# Fitting a minibinder to a charged helical surface

How does a small protein hold on to a surface where a few greasy side chains sit among acids and bases? Covering nonpolar atoms is generally favourable, but charged groups are costly to pull out of water unless they find partners. That is the problem posed by our target, a GTP-binding protein from Gammaproteobacteria, or possibly one domain of it.

Target sequence: MQLEKHTLVNDFPEHKHTIRHLKMNDNHFAKLFDEYNELASEIHSIEENGQPVADEYLESLKVRRVHLKDELFNLVIKTEDAL

Starting minibinder, 94 residues: HSRREREREREREREREREEAEHRRTLRHYHRKFLRAARKVRRNGASPKDLKELQRLGRKALVAIDDLGSAATPAELRLAYRIAQIVRAVVRAQ

The predicted pose of the binder on its target:
């Protein structure tokens, strides 16, 4: 449930074709996309397994995740506007 | 879909709605405090203690937006960008 809430395609279903295109064809986007998914997996593991991490560490991961989501979305919009 | 399956879907939806409301309450709480702290810094100058408090409040607001996941609106994502820029500037100033 929580991991599903943080997939880029679920966030922006109307842009799924652009997301797929960028993932396959833009190395910068692909690296950020992979980092986003890795963060989502790490946060999910911490929260579901009750891992004893400092509150500040978990917060830093979440701050980075929301920043990556915004950056990825802006790249999607920029690509669609250039068409 | 069976009747039982539809009932489970409605229960999950109510749970998501409750969680989203909690996160939005948290966001409103820390966003208001963040804005007050930012005004204090602008009015009185940037003491190290005030900058750390501003950073703390901004990070709490950002976490609340992140916890919304796919439920975050475009306006909330733009708010996250603005808060993040201010927090980044505060970190660089320290």
């Amino acid at each position: 449930m929580q991991l599903e809430k943080h997939t880029l395609v679920n966030d922006f279903p109307e842009h799924k074709h652009t997301i797929r295109h960028l993932k396959m064809n833009d190395n910068h986007f692909a690296k950020l996309f992979d980092e986003y998914n890795e963060l989502a997996s790490e946060i999910h593991s911490i929260e579901e397994n009750g891992q004893p991490v400092a509150d500040e560490y978990l917060e830093s991961l979440k701050v980075r995740r929301v920043h990556l989501k915004d950056e990825l979305f802006n790249l999607v919009i920029k690509t669609e506007d250039a068409l | 879909h069976s009747r039982r399956e539809r009932e489970r879907e409605r229960e999950r939806e109510r749970e998501r709605e409750r969680e989203e409301a909690e996160h939005r309450r948290t966001l409103r709480h820390y966003h208001r405090k963040f804005l007050r702290a930012a005004r204090k810094v602008r009015r009185n100058g940037a003491s190290p203690k005030d900058l750390k408090e501003l950073q703390r409040l901004g990070r709490k607001a950002l976490v609340a937006i992140d916890d919304l996941g796919s439920a975050a609106t475009p306006a909330e994502l733009r708010l996250a960008y603005r808060i993040a820029q201010i927090v980044r500037a505060v970190v660089r100033a320290q």

The binder presents its second helix, third helix and the loop between them. All structures and outcomes here are computed predictions, not measurements.

Each trial makes substitutions in the incumbent, the best design so far, and is compared with it. Residues belong to the binder unless labelled as the target's.

## The face of helix 2

Q: Is p.Arg59Ile + p.Lys60His a stronger binder than the incumbent, or a weaker one?

A: A weaker one, by prediction. In the starting design, Arg59 hydrogen-bonds to the backbone of target Glu56 and rests against target Ser60 and Val63, while Lys60 forms a salt bridge with target Glu59. The variant cannot be placed reliably, perhaps because it loses two positive charges beside an acidic patch.

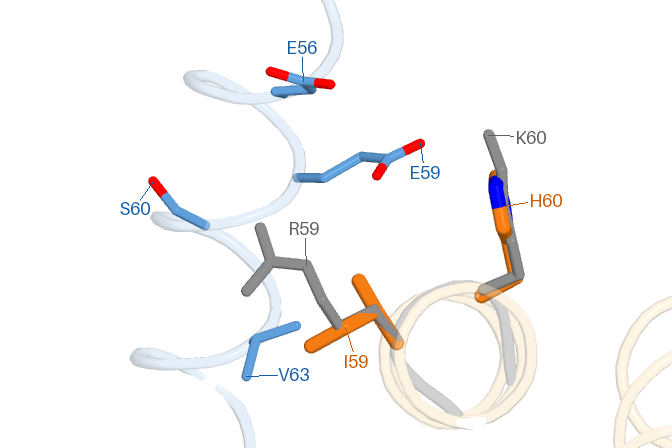
p.Arg59Ile + p.Lys60His overlaid on the incumbent's pose, with old side chains gray, new ones orange, and target Glu56, Glu59, Ser60 and Val63 blue. In every panel, a dashed line is a polar contact in that particular model; some don't hold up in repeat predictions, and the text doesn't count them.

Q: Does p.Asp66Gln + p.Leu77Phe favour or disfavour binding?

A: It strongly disfavours predicted binding. Asp66 pairs with target Arg65, and Leu77, on helix 3, nestles against target Phe12 and Lys69. Glutamine removes a charge and phenylalanine adds bulk; either could explain why no dependable complex emerges.

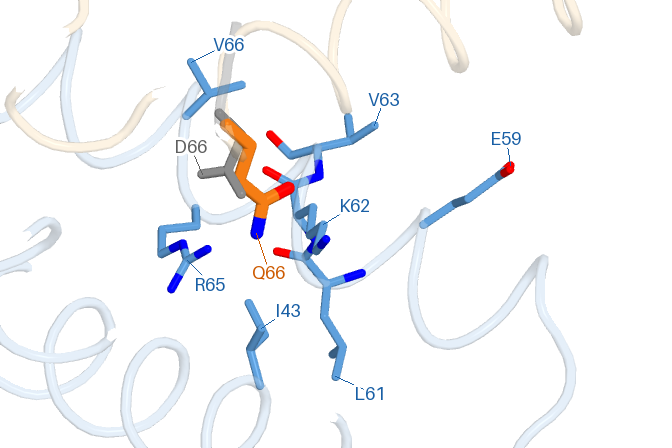
p.Asp66Gln overlaid on the incumbent's pose near target Lys62, Arg65 and Val66.

Q: How does p.Lys60Met + p.Val63Leu rate as a modification?

A: Most likely very harmful to modelled binding. Methionine cannot keep Lys60's salt bridge, and leucine may crowd the spot where binder Val63 meets target Glu59 and Lys62. The variant's placement is uncertain, and the starting design remains the incumbent.

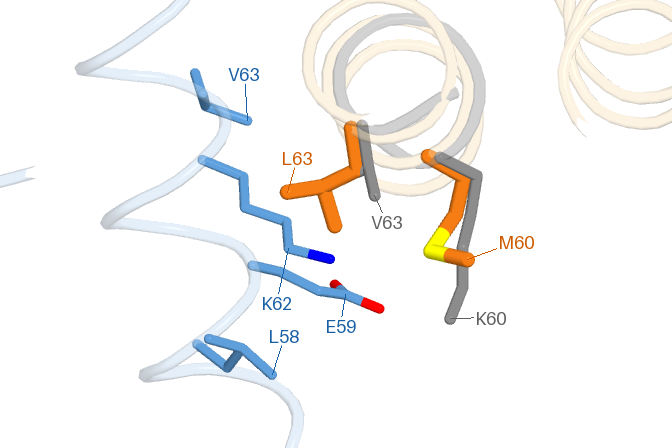
p.Lys60Met + p.Val63Leu overlaid on the incumbent's pose near target Glu59 and Lys62.

## Opposite the target's acidic residues

Q: Would p.Tyr81Asp lose grip on the target?

A: No, its predicted grip tightens greatly, and it becomes the incumbent. Tyr81, on helix 3, only grazes target Asp70, and aspartate puts a like charge near that acid. Elsewhere, Leu77 gains contact with target Asp70 and Arg59 loses its hydrogen bond to the target backbone. These contacts do not explain so large a gain.

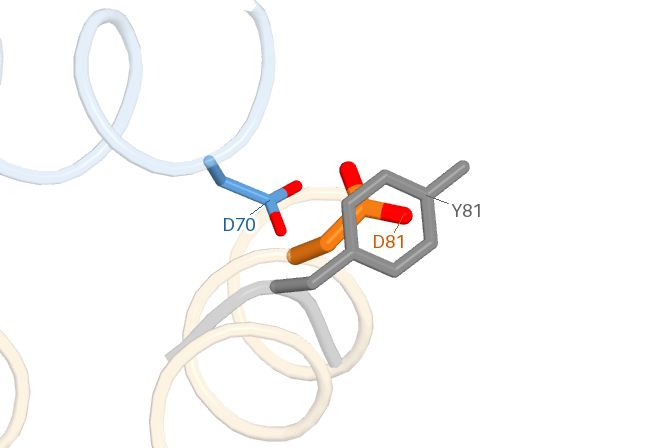
p.Tyr81Asp beside target Asp70.

Q: Does p.Arg59Met do anything to binding at all?

A: Yes, it sharply weakens predicted binding. In this incumbent Arg59 simply leans on target Val63, something methionine might also manage, yet the variant has no convincing bound arrangement. Arginine's charge may matter near the target's acids even without a direct salt bridge.

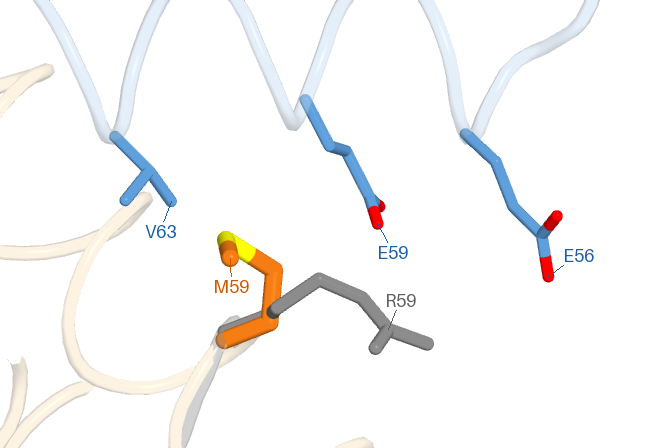
p.Arg59Met overlaid on the incumbent's pose near target Glu56, Glu59 and Val63.

## The loop and its flanks

Q: True or false: p.Gly69Ser + p.Ala84Ile changes binding very little?

A: False; modelled binding deteriorates. Serine keeps Gly69's backbone hydrogen bond to target Lys69, and both touches target Lys5 and hydrogen-bonds to its backbone. Ile84 presses on target His67, which alanine hardly reaches. The added contacts leave the decline unexplained.

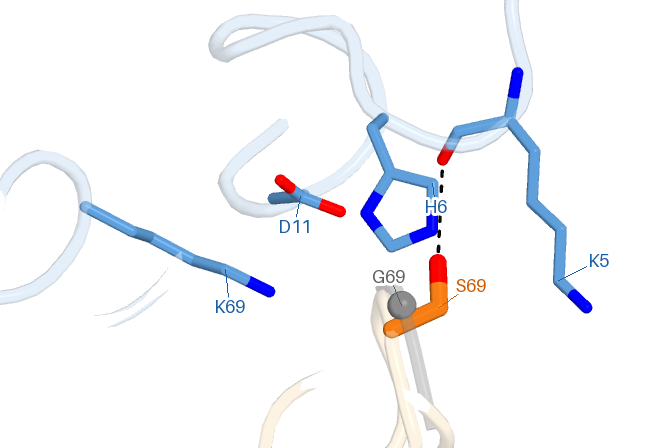
p.Gly69Ser with target Lys5, His6, Asp11 and Lys69.

Q: Which better describes p.Pro74Val, a stronger binder or a weaker one?

A: A weaker one, as computed. Both side chains lie against target Phe73, so no contact is obviously lost. Proline's rigid ring may help set the backbone near the start of helix 3.

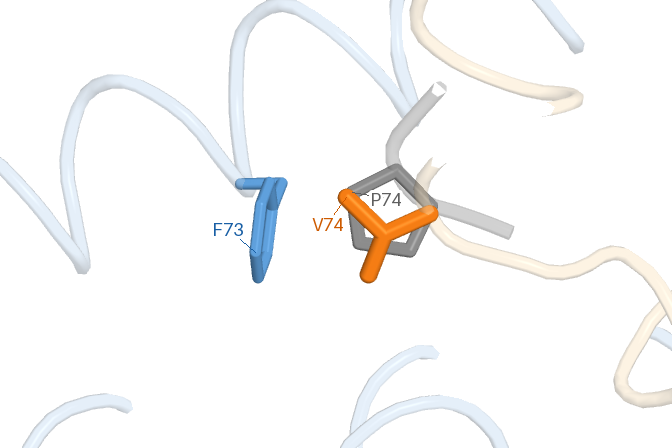
p.Pro74Val against target Phe73.

Q: Is binding favoured or disfavoured by p.Asp66Leu?

A: It is predicted to be heavily disfavoured. Asp66 lies along target Lys62 and Arg65, forming a salt bridge with the latter. Leucine has a similar branched shape but no charge, and yields no trustworthy complex, suggesting that the carboxylate matters.

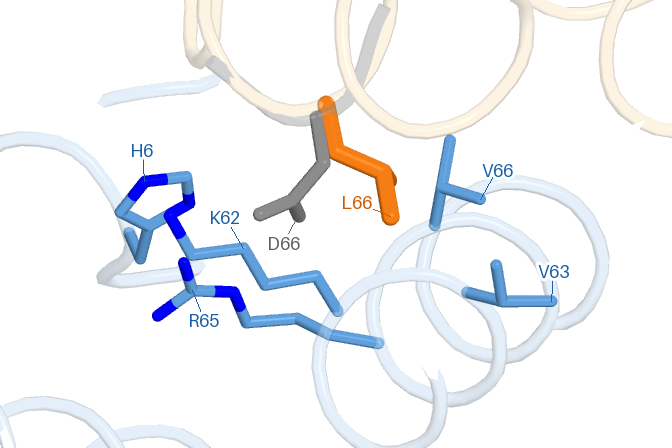
p.Asp66Leu overlaid on the incumbent's pose near target Lys62, Arg65 and Val66.

Q: How should we rate p.Gly69Asp?

A: Very harmful, the prediction suggests. Gly69 bonds through its backbone to target Lys69, whereas the variant finds no clear seat. An acid might seem to suit that lysine, but it could crowd the loop or repel target Asp11.

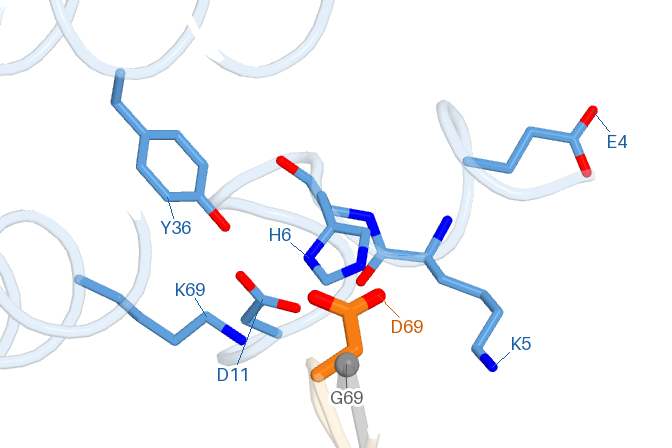
p.Gly69Asp overlaid on the incumbent's pose near target Lys5, Asp11 and Lys69.

Q: If p.Asp67Asn + p.Gly69Ala were made, would it lose grip?

A: Yes, its grip is expected to loosen greatly. Asp67 makes a salt bridge with target Lys62 and a backbone hydrogen bond to target Lys5. Asparagine drops the charge, while alanine restricts the loop where it meets target Lys69. The resulting geometry is uncertain, and either substitution could be responsible.

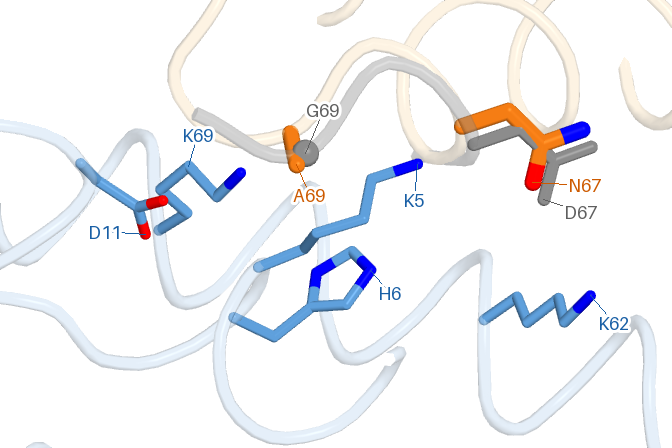
p.Asp67Asn + p.Gly69Ala overlaid on the incumbent's pose near target Lys5, Lys62 and Lys69.

## Around target Val66

Q: Does p.Leu62Ile + p.Asp66Ala affect binding at all?

A: Yes, it weakens computed binding. Ile62 keeps leucine's contacts with target Val63 and Val66 but not target His67. Ala66 touches target Lys62 and Val66 but gives up the salt bridge to target Arg65, and Ile65 slips off target Val66. Any of these losses could contribute.

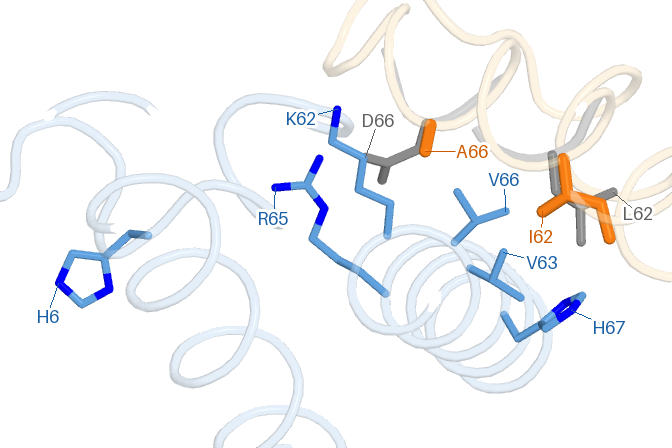
p.Leu62Ile + p.Asp66Ala with target Lys62, Val63, Arg65, Val66 and His67.

Q: True or false: p.Pro74Met + p.Leu77Tyr leaves binding much the same?

A: False; predicted binding declines. Met74 still meets target Phe73. Tyr77 stays against target Lys69 and adds a hydrogen bond to it, but trades leucine's contacts with target Phe12 and Asp70 for target Val66. That shift, or the loss of proline, may outweigh the new bond.

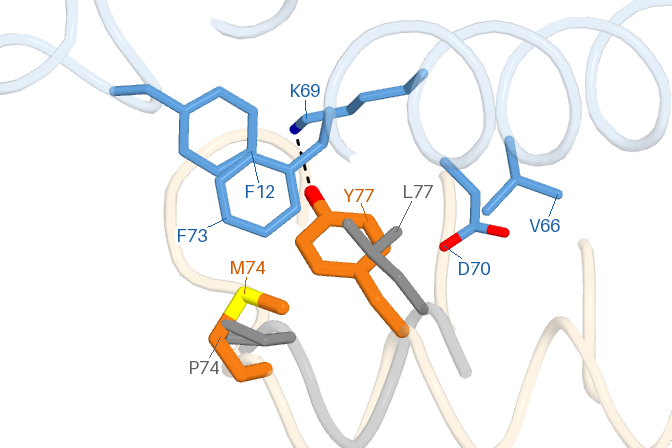
p.Pro74Met + p.Leu77Tyr with target Phe12, Val66, Lys69, Asp70 and Phe73.

Q: Does p.Leu68Asp + p.Ala80Gly make a stronger binder or a weaker one?

A: A far weaker one, as modelled. Leu68 has no consistent target contact, Ala80 sits against target Val66, and the variant's contacts cannot be assigned. Aspartate might disturb the binder's own packing, while glycine removes a contacting methyl group.

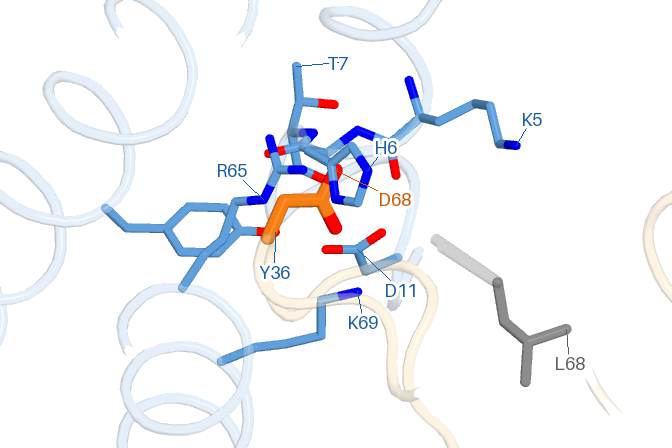
p.Leu68Asp overlaid on the incumbent's pose near target Lys5, His6, Arg65 and Lys69.

## Along helix 3

Q: Does p.Ala84Gly + p.Arg92Glu favour or disfavour binding?

A: It favours predicted binding, and both substitutions join Asp81 in the incumbent. Position 84 only brushes target His67 before and after, and neither residue at 92 has a steady target partner. Asp66 gains contact with target Val66, but nothing at the substituted sites explains the improvement.

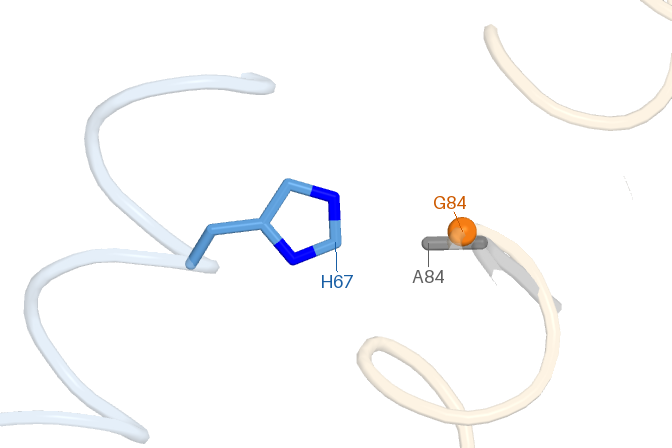
p.Ala84Gly beside target His67.

Q: How does p.Ala80Lys rate?

A: Most likely very harmful to computed binding. Alanine's methyl group fits against target Val66, where a long, charged lysine probably lacks room. The variant settles into no reliable position.

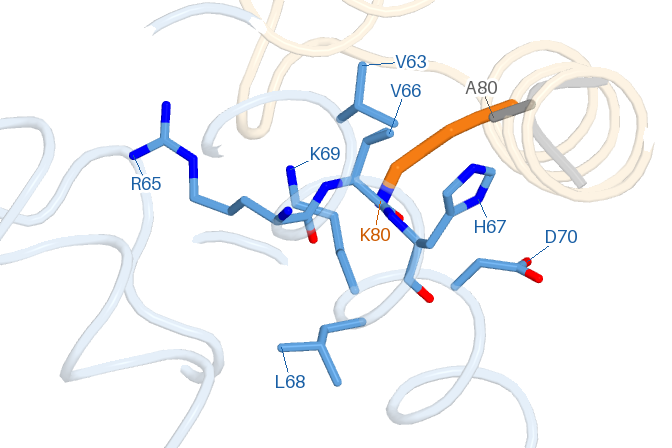
p.Ala80Lys overlaid on the incumbent's pose near target Val66, His67 and Asp70.

Q: Would p.Leu62Ile + p.Asp81Arg lose grip on the target?

A: No, its modelled grip tightens, and both substitutions carry forward. Arg81 lies against target Asp70, replacing a like-charge pairing with a salt bridge. Ile62 keeps target Val63 and Val66 but loses target His67. Elsewhere, Arg59 gains a salt bridge with target Glu56, while packing is lost between Asp66 and target Arg65, and between Leu77 and target Phe12. The charge reversal is a plausible cause, though it is not tested alone.

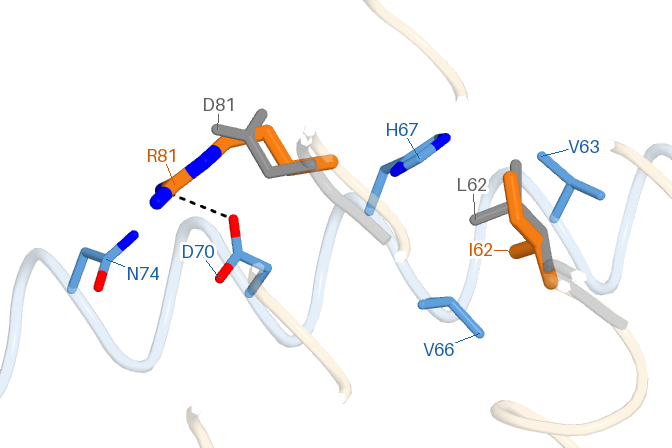
p.Leu62Ile + p.Asp81Arg with target Val63, Val66, His67 and Asp70.

## The charged positions of helix 2

Q: Does p.Arg59Gly + p.Asp66Leu do anything to binding?

A: Yes, it severely weakens predicted binding, so the incumbent stays. Arg59 now pairs with target Glu56 and Glu59, and Asp66 with target Arg65. Neither replacement can form a salt bridge, which may be why no credible complex results.

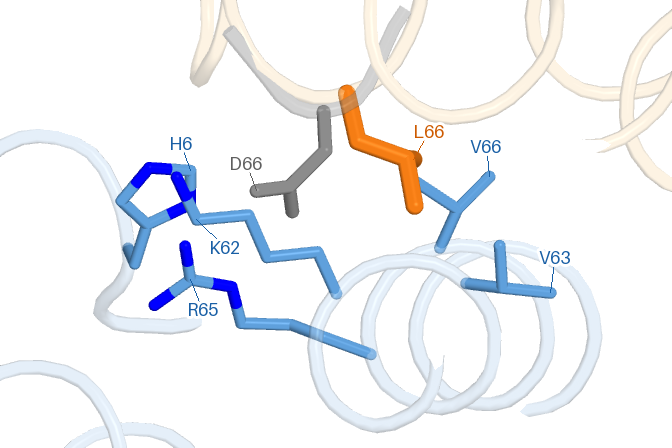
p.Asp66Leu overlaid on the incumbent's pose near target Lys62, Arg65 and Val66.

## The whole interface

The best design carries p.Leu62Ile + p.Tyr81Arg + p.Ala84Gly + p.Arg92Glu and is predicted to bind far better than the start.

Its sequence: HSRREREREREREREREREEAEHRRTLRHYHRKFLRAARKVRRNGASPKDLKELQRLGRKAIVAIDDLGSAATPAELRLARRIGQIVRAVVEAQ

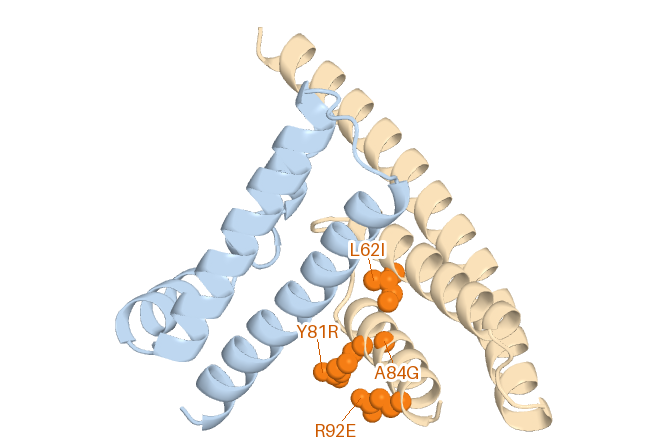
The final complex, with the target pale blue, the binder pale orange and side chains that differ from the start as orange spheres.

The predictions favour a compact nonpolar centre bordered by matched charges. Aliphatic residues at binder positions 62 and 65 cover target Val66, with binder Val63 and Leu77 packing on either side. Around them, Arg59 and Lys60 face the target's Glu56 and Glu59 patch, Asp66 pairs with target Arg65, and Arg81 pairs with target Asp70. Charge is not the whole story at 81, since aspartate also outperforms tyrosine.

They also favour keeping Gly69, whose backbone joins that of Ser70 in hydrogen-bonding to the target, along with Pro74 against target Phe73 and a small alanine at 80. The changes they most clearly discourage are removing the charge at 59 or 66, replacing Gly69 or Pro74, and putting a long, charged side chain at 80.